The starting design was an antibody Fv with no settled predicted position on its target, a bacterial prophage protein. All structures and changes in binding described here were computed, not measured.

Target sequence: MKSIELTPLQPKRNQLAAVACKIFGHKYRLTKRYQSHLKEFECTHCKKQYTLDGYGHYTPLTPKMRRINEVYENFYITKMSRTS

Starting design: VH: QVQLQQSGAELVKPGASVKISCKASGYTFTSYYMNWVKQRPGKGLEWIGQIYPGDGSTNYNGKFKGKATLTADKSSSTAYMQFSSLTSEDSAVYFCARNLHYLLGGLDYWGQGTTLTVSS VL: DIQMTQTTSSLSASLGDRVSISCRASQDIDVFLNWYQQKPDGTVKLLIHYEDELHSGVPSRFSGSGFGTDYSLTITNLEQEDIATYFCQQSLKQPLTFGAGTKLEIK

The predicted pose of the binder on its target:
Amino acid sequence: MKSIELTPLQPKRNQLAAVACKIFGHKYRLTKRYQSHLKEFECTHCKKQYTLDGYGHYTPLTPKMRRINEVYENFYITKMSRTS
Amino acid sequence: QVQLQQSGAELVKPGASVKISCKASGYTFTSYYMNWVKQRPGKGLEWIGQIYPGDGSTNYNGKFKGKATLTADKSSSTAYMQFSSLTSEDSAVYFCARNLHYLLGGLDYWGQGTTLTVSS
Amino acid sequence: DIQMTQTTSSLSASLGDRVSISCRASQDIDVFLNWYQQKPDGTVKLLIHYEDELHSGVPSRFSGSGFGTDYSLTITNLEQEDIATYFCQQSLKQPLTFGAGTKLEIK
Repeated sequence: MKSIELTPLQPKRNQLAAVACKIFGHKYRLTKRYQSHLKEFECTHCKKQYTLDGYGHYTPLTPKMRRINEVYENFYITKMSRTS
Repeated sequence: QVQLQQSGAELVKPGASVKISCKASGYTFTSYYMNWVKQRPGKGLEWIGQIYPGDGSTNYNGKFKGKATLTADKSSSTAYMQFSSLTSEDSAVYFCARNLHYLLGGLDYWGQGTTLTVSS
Repeated sequence: DIQMTQTTSSLSASLGDRVSISCRASQDIDVFLNWYQQKPDGTVKLLIHYEDELHSGVPSRFSGSGFGTDYSLTITNLEQEDIATYFCQQSLKQPLTFGAGTKLEIK
């Protein structure tokens, strides 16, 4: 299964939707699925980006979290290509 | 609560084999790597290797390849480490420790340790 | 193999102090640096993972920092229960490797 880069969304300044999401919660849409089964999302209302942490909870997709996902993906791909 | 309960202390003779167990509870055993770590008295920690109980795949520190064998029993949620051809250099405390969900994360829960003494 | 170096083997401090424990990697390990606490009774707990993220249940007086090859663990407002040996560990490449540890004593 290959990593699928869904349509990237430009971050838009949407301060009213961000406040509403903090009060009422986020509604997540999948934006990227890695071959390692890691996933990235965005909220359909405020457009803030998310991923899943090591325990399966939604956490903001910071540059640090994206780098962790990408390094893990590279490790996974390398491991899978060495097992036949 | 996540808990890793290791088997009791072992006193064995050089040349023997031993099998140390680590029983997991409080989480999905097959979804996390289980690691084994060696600590000699007054020494640092050495990573022996890990097993993914979901599919039985292993990764070993080359220093322990051929010395240690890692296995897991899914039905009892128990990981095992077997040593062969024991020497006094194998006398140490051995820990099992679970990875965070991702392989590249820290070891978030540790067993209580199992003391192995190899003595003639 | 990536060598992890903790040059300070032991450290004495007073209750309420701020201390820092250093750790150096022999090559860039990005954010893949963890810190562990081993109490005198031998029990080991994860304190910090991914360089600076506190593990669940760890007091906020513990913090991690660093980048590249140089990392530190900082403990503020030292308490008696902080008597322990502290290990750094890299998880970027196998074999996973640990520093030799820094023993913290309270006067």

Residues are numbered sequentially along each chain, not by an antibody scheme. Each round mutated the template, meaning the best design so far.

Round 1 combined heavy-chain L100G with light-chain V31I+D52F, and the modelled interaction got weaker. CDR-H3 lost a hydrophobic side chain and CDR-L2 an acid, but without a reliable pose, no contact could explain the result.

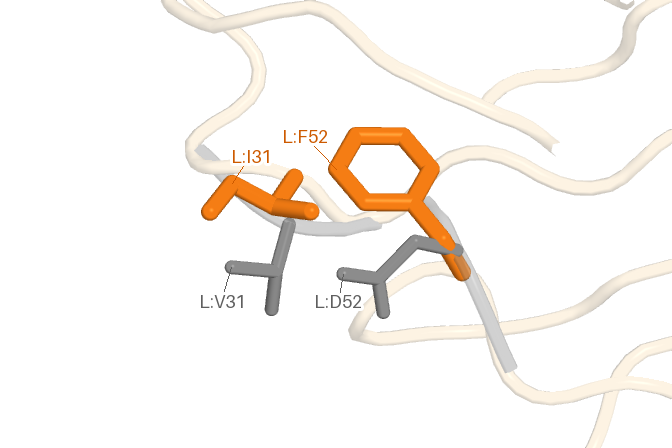
Light-chain V31I+D52F, with the old binder laid onto the new pose, old side chains gray and new ones orange; target residues, otherwise blue, are too distant to draw. Here and below, any dashes link polar atoms that lie close in one sampled model; the description keeps to bonds found in a majority of the models.

Light-chain D30I+Y50R+D52Y+L92D, in round 2, also weakened the modelled interaction. The set made the light-chain loops more positive overall, though what they faced remained uncertain.

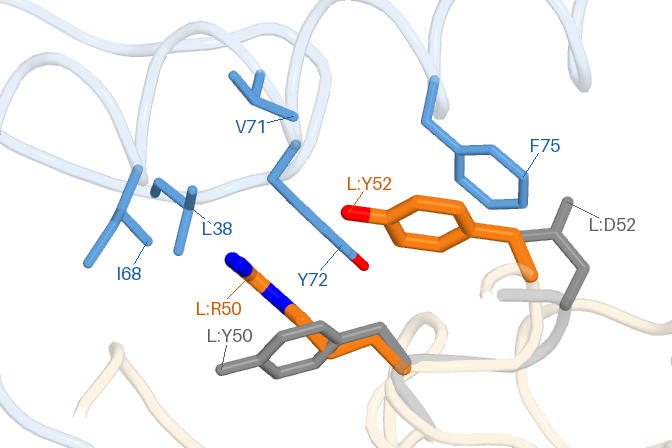
Light-chain Y50R+D52Y near target I68, V71, Y72 and F75, with the old binder laid onto the new pose.

Round 3 tried heavy-chain S57M+L103P, which left the modelled interaction about the same. Methionine in CDR-H2 and a backbone-restricting proline in CDR-H3 did not settle the pose, and the template stayed.

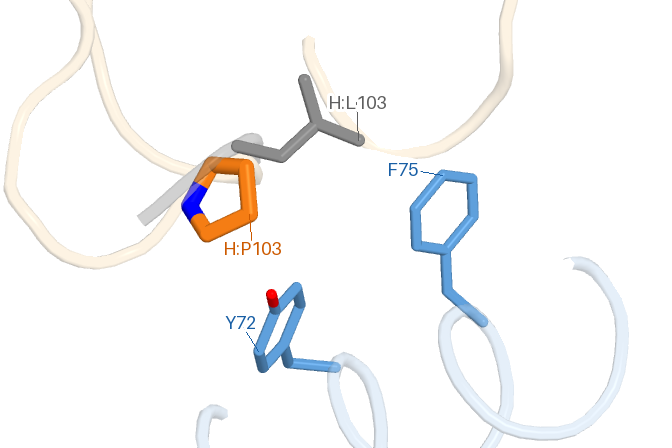
Heavy-chain L103P beside target Y72 and F75.

In round 4, heavy-chain R98W+Y102F+D108T with light-chain Y50W gave a weaker modelled interaction. Charged residues at the base of CDR-H3 often support its shape, so replacing both may have mattered, but no dependable contacts were available to check.

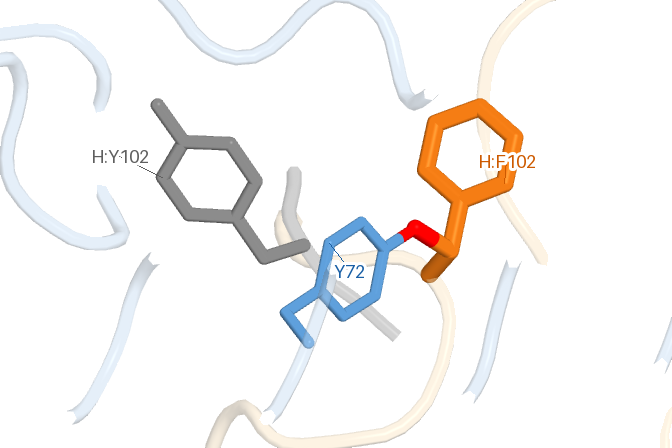
Heavy-chain Y102F near target Y72, with the old binder laid onto the new pose.

Heavy-chain Y102N and light-chain F32L+L92Q followed in round 5, weakening the modelled interaction. Two aromatic rings were removed from the loops, and the placement stayed unresolved.

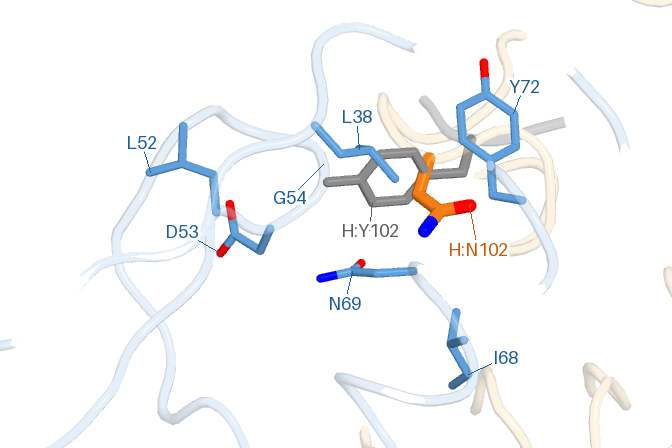
Heavy-chain Y102N among target L38, D53, G54, N69 and Y72.

With heavy-chain L100R+Y102R in round 6, the modelled interaction got weaker. Two added positive charges may have suited this lysine-rich target poorly, although the pose was too uncertain to say.

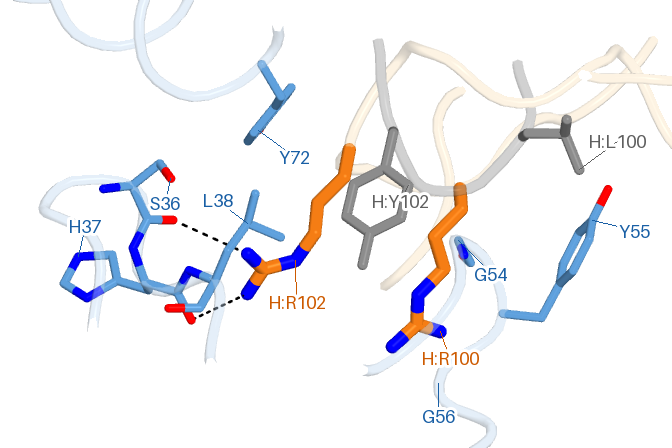
Heavy-chain L100R+Y102R near target L38, G54, Y55 and Y72.

Round 7 paired heavy-chain H101Q with light-chain D30Y, and the modelled interaction lost strength. A ring became a flexible amide and an acid became aromatic, with no trustworthy contacts to interpret. The starting design remained the template.

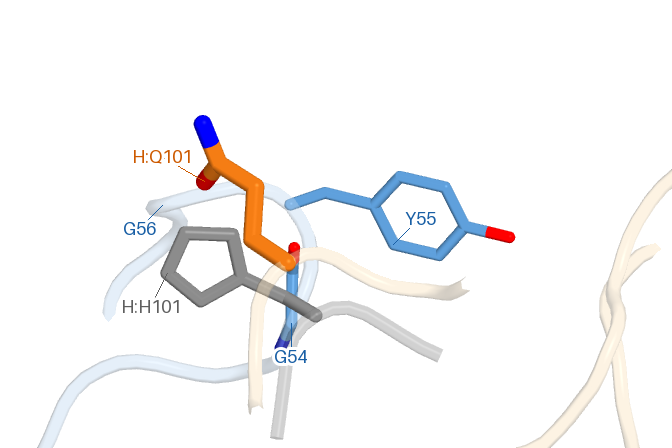
Heavy-chain H101Q beside target G54, Y55 and G56.

Round 8 combined heavy-chain L103P with light-chain Y50F+E53Y, and the modelled interaction got stronger. A credible pose emerged along a helical stretch of the target. Heavy-chain P103 rested against target Y72. Light-chain F50 touched target I68 and made a backbone hydrogen bond to K64, while light-chain Y53 lay against target K64 and M65.

An aromatic ring can cover methionine and the hydrocarbon stem of lysine better than glutamate can, which may have helped. The proline had brought no gain in different company in round 3, but no mutation was tested alone. All three entered the template.

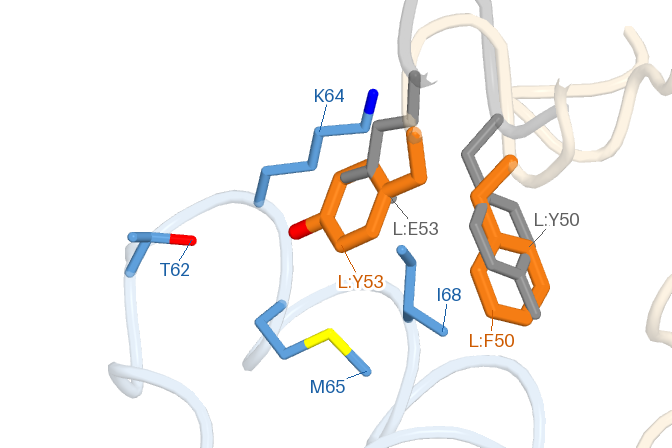
Light-chain Y50F+E53Y with target T62, K64, M65 and I68.

Heavy-chain H101Y+Y102W with light-chain F32L+E51D, in round 9, made the modelled interaction far weaker. In the template, heavy-chain H101 had touched target G54, while heavy-chain Y102 had nestled among target L38, D53, G54 and M65, hydrogen bonding to N69 and the L52 backbone. Light-chain F32 had covered target I68 and V71, and light-chain E51 had formed a salt bridge with target K64. The mutant had no reliable pose, perhaps because larger rings crowded one patch while shorter side chains fell short of another.

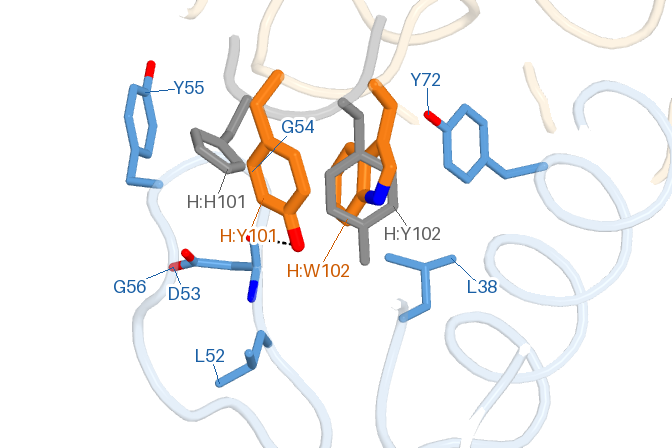
Heavy-chain H101Y+Y102W among target L38, L52, D53, G54 and Y72.

Round 10 introduced heavy-chain N59S+L104Y and light-chain Y53E, weakening the modelled interaction. Heavy-chain N59 had only grazed target K79, but heavy-chain L104 had sat against target Y72 and F75. The pose became uncertain, possibly from extra bulk there or from losing the light-chain ring over target K64 and M65.

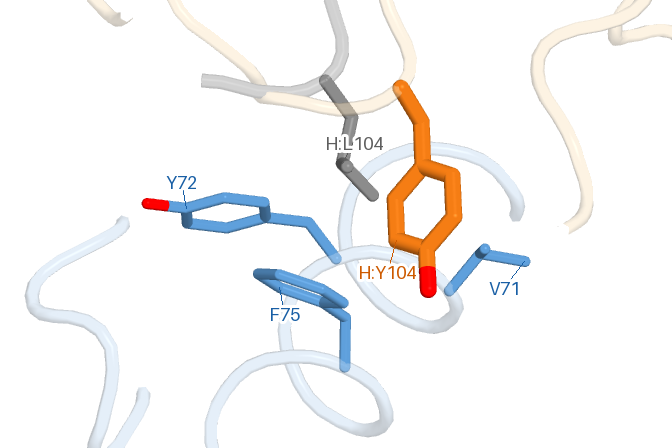
Heavy-chain L104Y beside target V71, Y72 and F75.

After heavy-chain Y33R and light-chain D30N+Y53R in round 11, the modelled interaction was much weaker. The mutations removed the acid that had paired with target R67 and put arginines at positions previously near target K79 and K64. Charge repulsion was a plausible cause, though the mutant could not be placed with confidence.

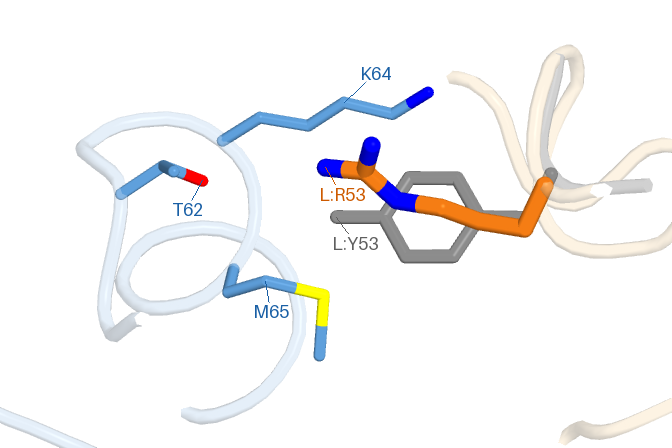
Light-chain Y53R near target T62, K64 and M65.

Heavy-chain Q50W+L104P, in round 12, made the modelled interaction far stronger. The glutamine had made no lasting contact, whereas the tryptophan lay against target F75. The proline kept the leucine's contacts with target Y72 and F75 and added V71. A broad ring and a stiffer loop probably suited this hydrophobic helix face.

Nearby, heavy-chain Y33 reached target F75, and heavy-chain D55 and S57 gained a salt bridge and a hydrogen bond, respectively, to target K79. Heavy-chain Y102 let go of target L38, L52 and D53. Both mutations were carried forward.

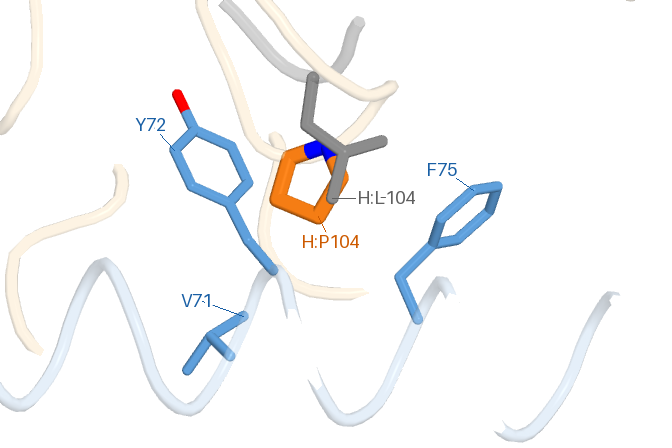
Heavy-chain L104P beside target V71, Y72 and F75.

Round 13 tested heavy-chain Y52D+S57M, and the modelled interaction weakened. The aspartate formed a salt bridge with target K79, which the tyrosine had only brushed. The methionine exchanged the serine's hydrogen bond to that lysine for packing against target K79, R82 and T83. A small hydrogen-bonding side chain may have fitted this polar patch better.

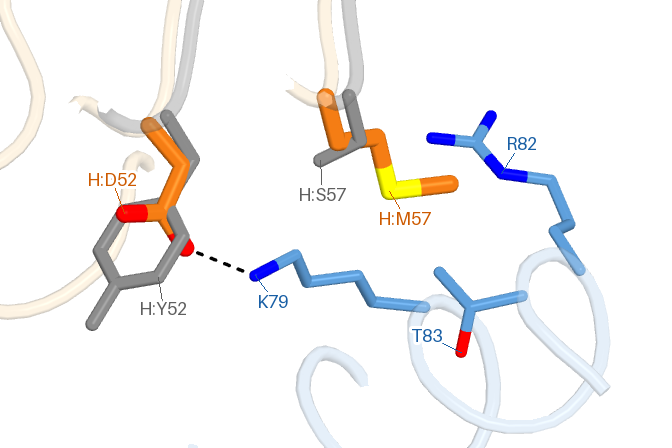
Heavy-chain Y52D+S57M with target K79, R82 and T83.

In round 14, heavy-chain L100G with light-chain F50Y+Y53F left the modelled interaction much weaker. The leucine had packed against target G54 and Y55, which glycine scarcely reached. Light-chain Y50 lost the contact with target Y72, while light-chain F53 kept its predecessor's contacts and added target I68. Among other shifts, heavy-chain S57 lost its hydrogen bond to target K79. Reduced packing and a looser CDR-H3 could have outweighed the new contacts.

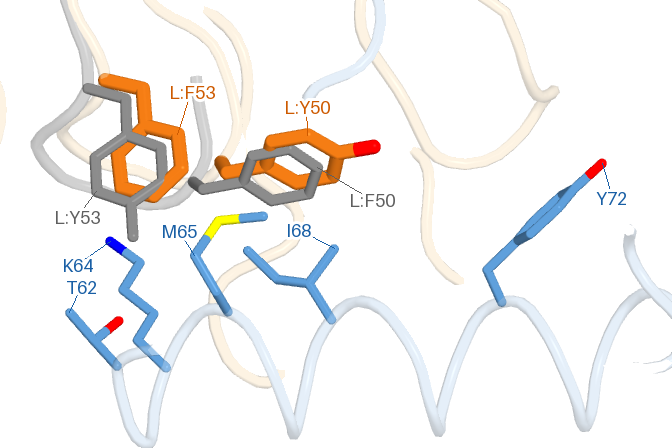
Light-chain F50Y+Y53F with target K64, M65, I68 and Y72.

Round 15 brought heavy-chain Y52D+T58D+H101L+Y102S and a stronger modelled interaction. Heavy-chain D52 again paired with target K79, this time with heavy-chain S57 intact, while heavy-chain D58 made no persistent contact. Heavy-chain L101 stayed against target Y72 but gave up the histidine's contacts with G54. Heavy-chain S102 touched only target F75, where the tyrosine had also reached S36, Y72 and Y76.

Elsewhere, light-chain D30 gained packing against target R67, and heavy-chain P104 slipped off target F75. Better charge matching may have offset the lost contacts, though the individual effects could not be separated. All four mutations joined the template.

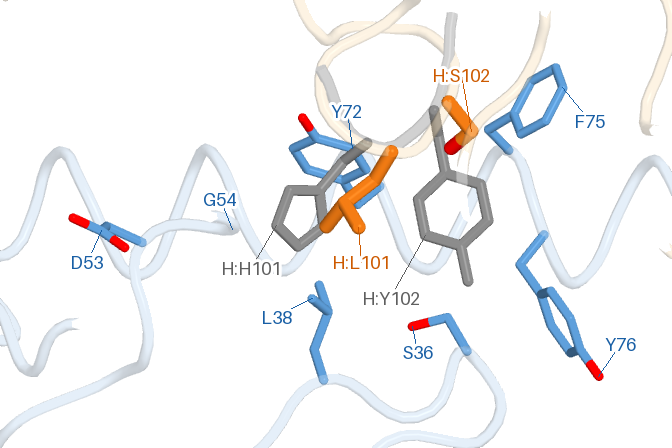
Heavy-chain H101L+Y102S among target S36, G54, Y72, F75 and Y76.

Heavy-chain D52N with light-chain H55Y weakened the modelled interaction in round 16. The new tyrosine kept the histidine's packing against target Y55 and added a hydrogen bond, but the asparagine lost the salt bridge to target K79 and hardly met it. Since asparagine resembles aspartate in size, the missing charge was the likelier cause.

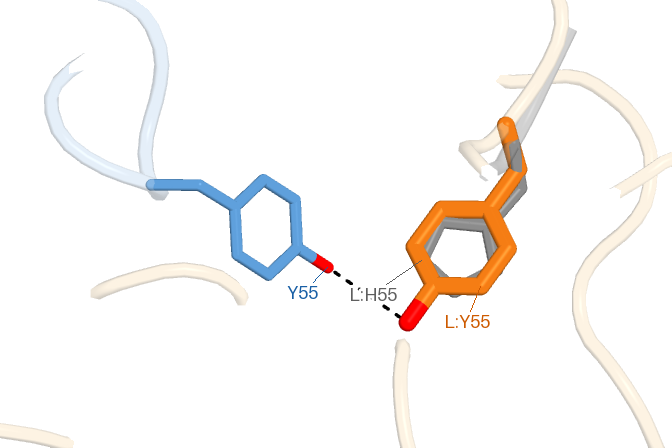
Light-chain H55Y beside target Y55.

Round 17 paired heavy-chain Y32G with light-chain F50E, and the modelled interaction was essentially unchanged. The tyrosine had only skimmed target G54, so glycine gave up little. The glutamate preserved the backbone hydrogen bond to target K64 and the contact with I68, and hydrogen bonded to Y72 instead of packing against it. Added heavy-chain packing on target Y72, F75 and K79 may have helped balance the exchange. Neither mutation was kept.

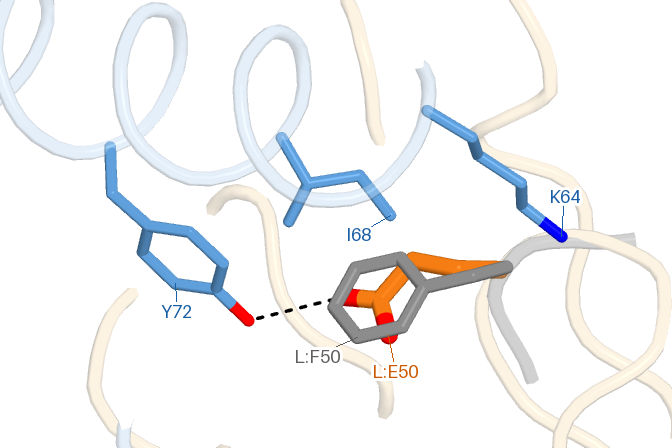
Light-chain F50E with target K64, I68 and Y72.

The best design was the template from round 15, carrying heavy-chain Q50W+Y52D+T58D+H101L+Y102S+L103P+L104P and light-chain Y50F+E53Y. Its modelled interaction was far stronger than that of the starting design, and its interface was confidently predicted.

Final design: VH: QVQLQQSGAELVKPGASVKISCKASGYTFTSYYMNWVKQRPGKGLEWIGWIDPGDGSDNYNGKFKGKATLTADKSSSTAYMQFSSLTSEDSAVYFCARNLLSPPGGLDYWGQGTTLTVSS VL: DIQMTQTTSSLSASLGDRVSISCRASQDIDVFLNWYQQKPDGTVKLLIHFEDYLHSGVPSRFSGSGFGTDYSLTITNLEQEDIATYFCQQSLKQPLTFGAGTKLEIK

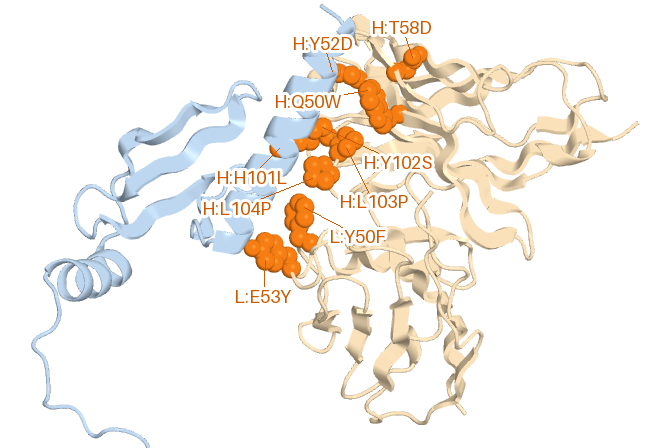
The whole final complex, with the target pale blue, the binder pale orange and side chains that differ from the start as orange spheres.

Overall, the predictions favored a binder that covered the target's hydrophobic helix face and met the flanking positive charges with acids. At the centre, they favored rings and nonpolar side chains: heavy-chain W50, Y33 and P103 on target F75, heavy-chain L101 and P104 on target Y72, and light-chain F32 on target I68 and V71. Light-chain F50 also sat there, although glutamate was tolerated in one combination. Heavy-chain L100 on target G54 and Y55, and light-chain Y53 on target K64 and M65, extended the packing.

At the flanks, they favored heavy-chain D52, D55 and a small, polar S57 around target K79, light-chain E51 and D52 at target K64, and light-chain D30 at target R67. The changes to avoid, all inferred from combined mutations, were neutralizing or shortening those acids, adding arginine to the binding loops, reducing heavy-chain L100 to glycine and removing the ring of light-chain F32 or Y53.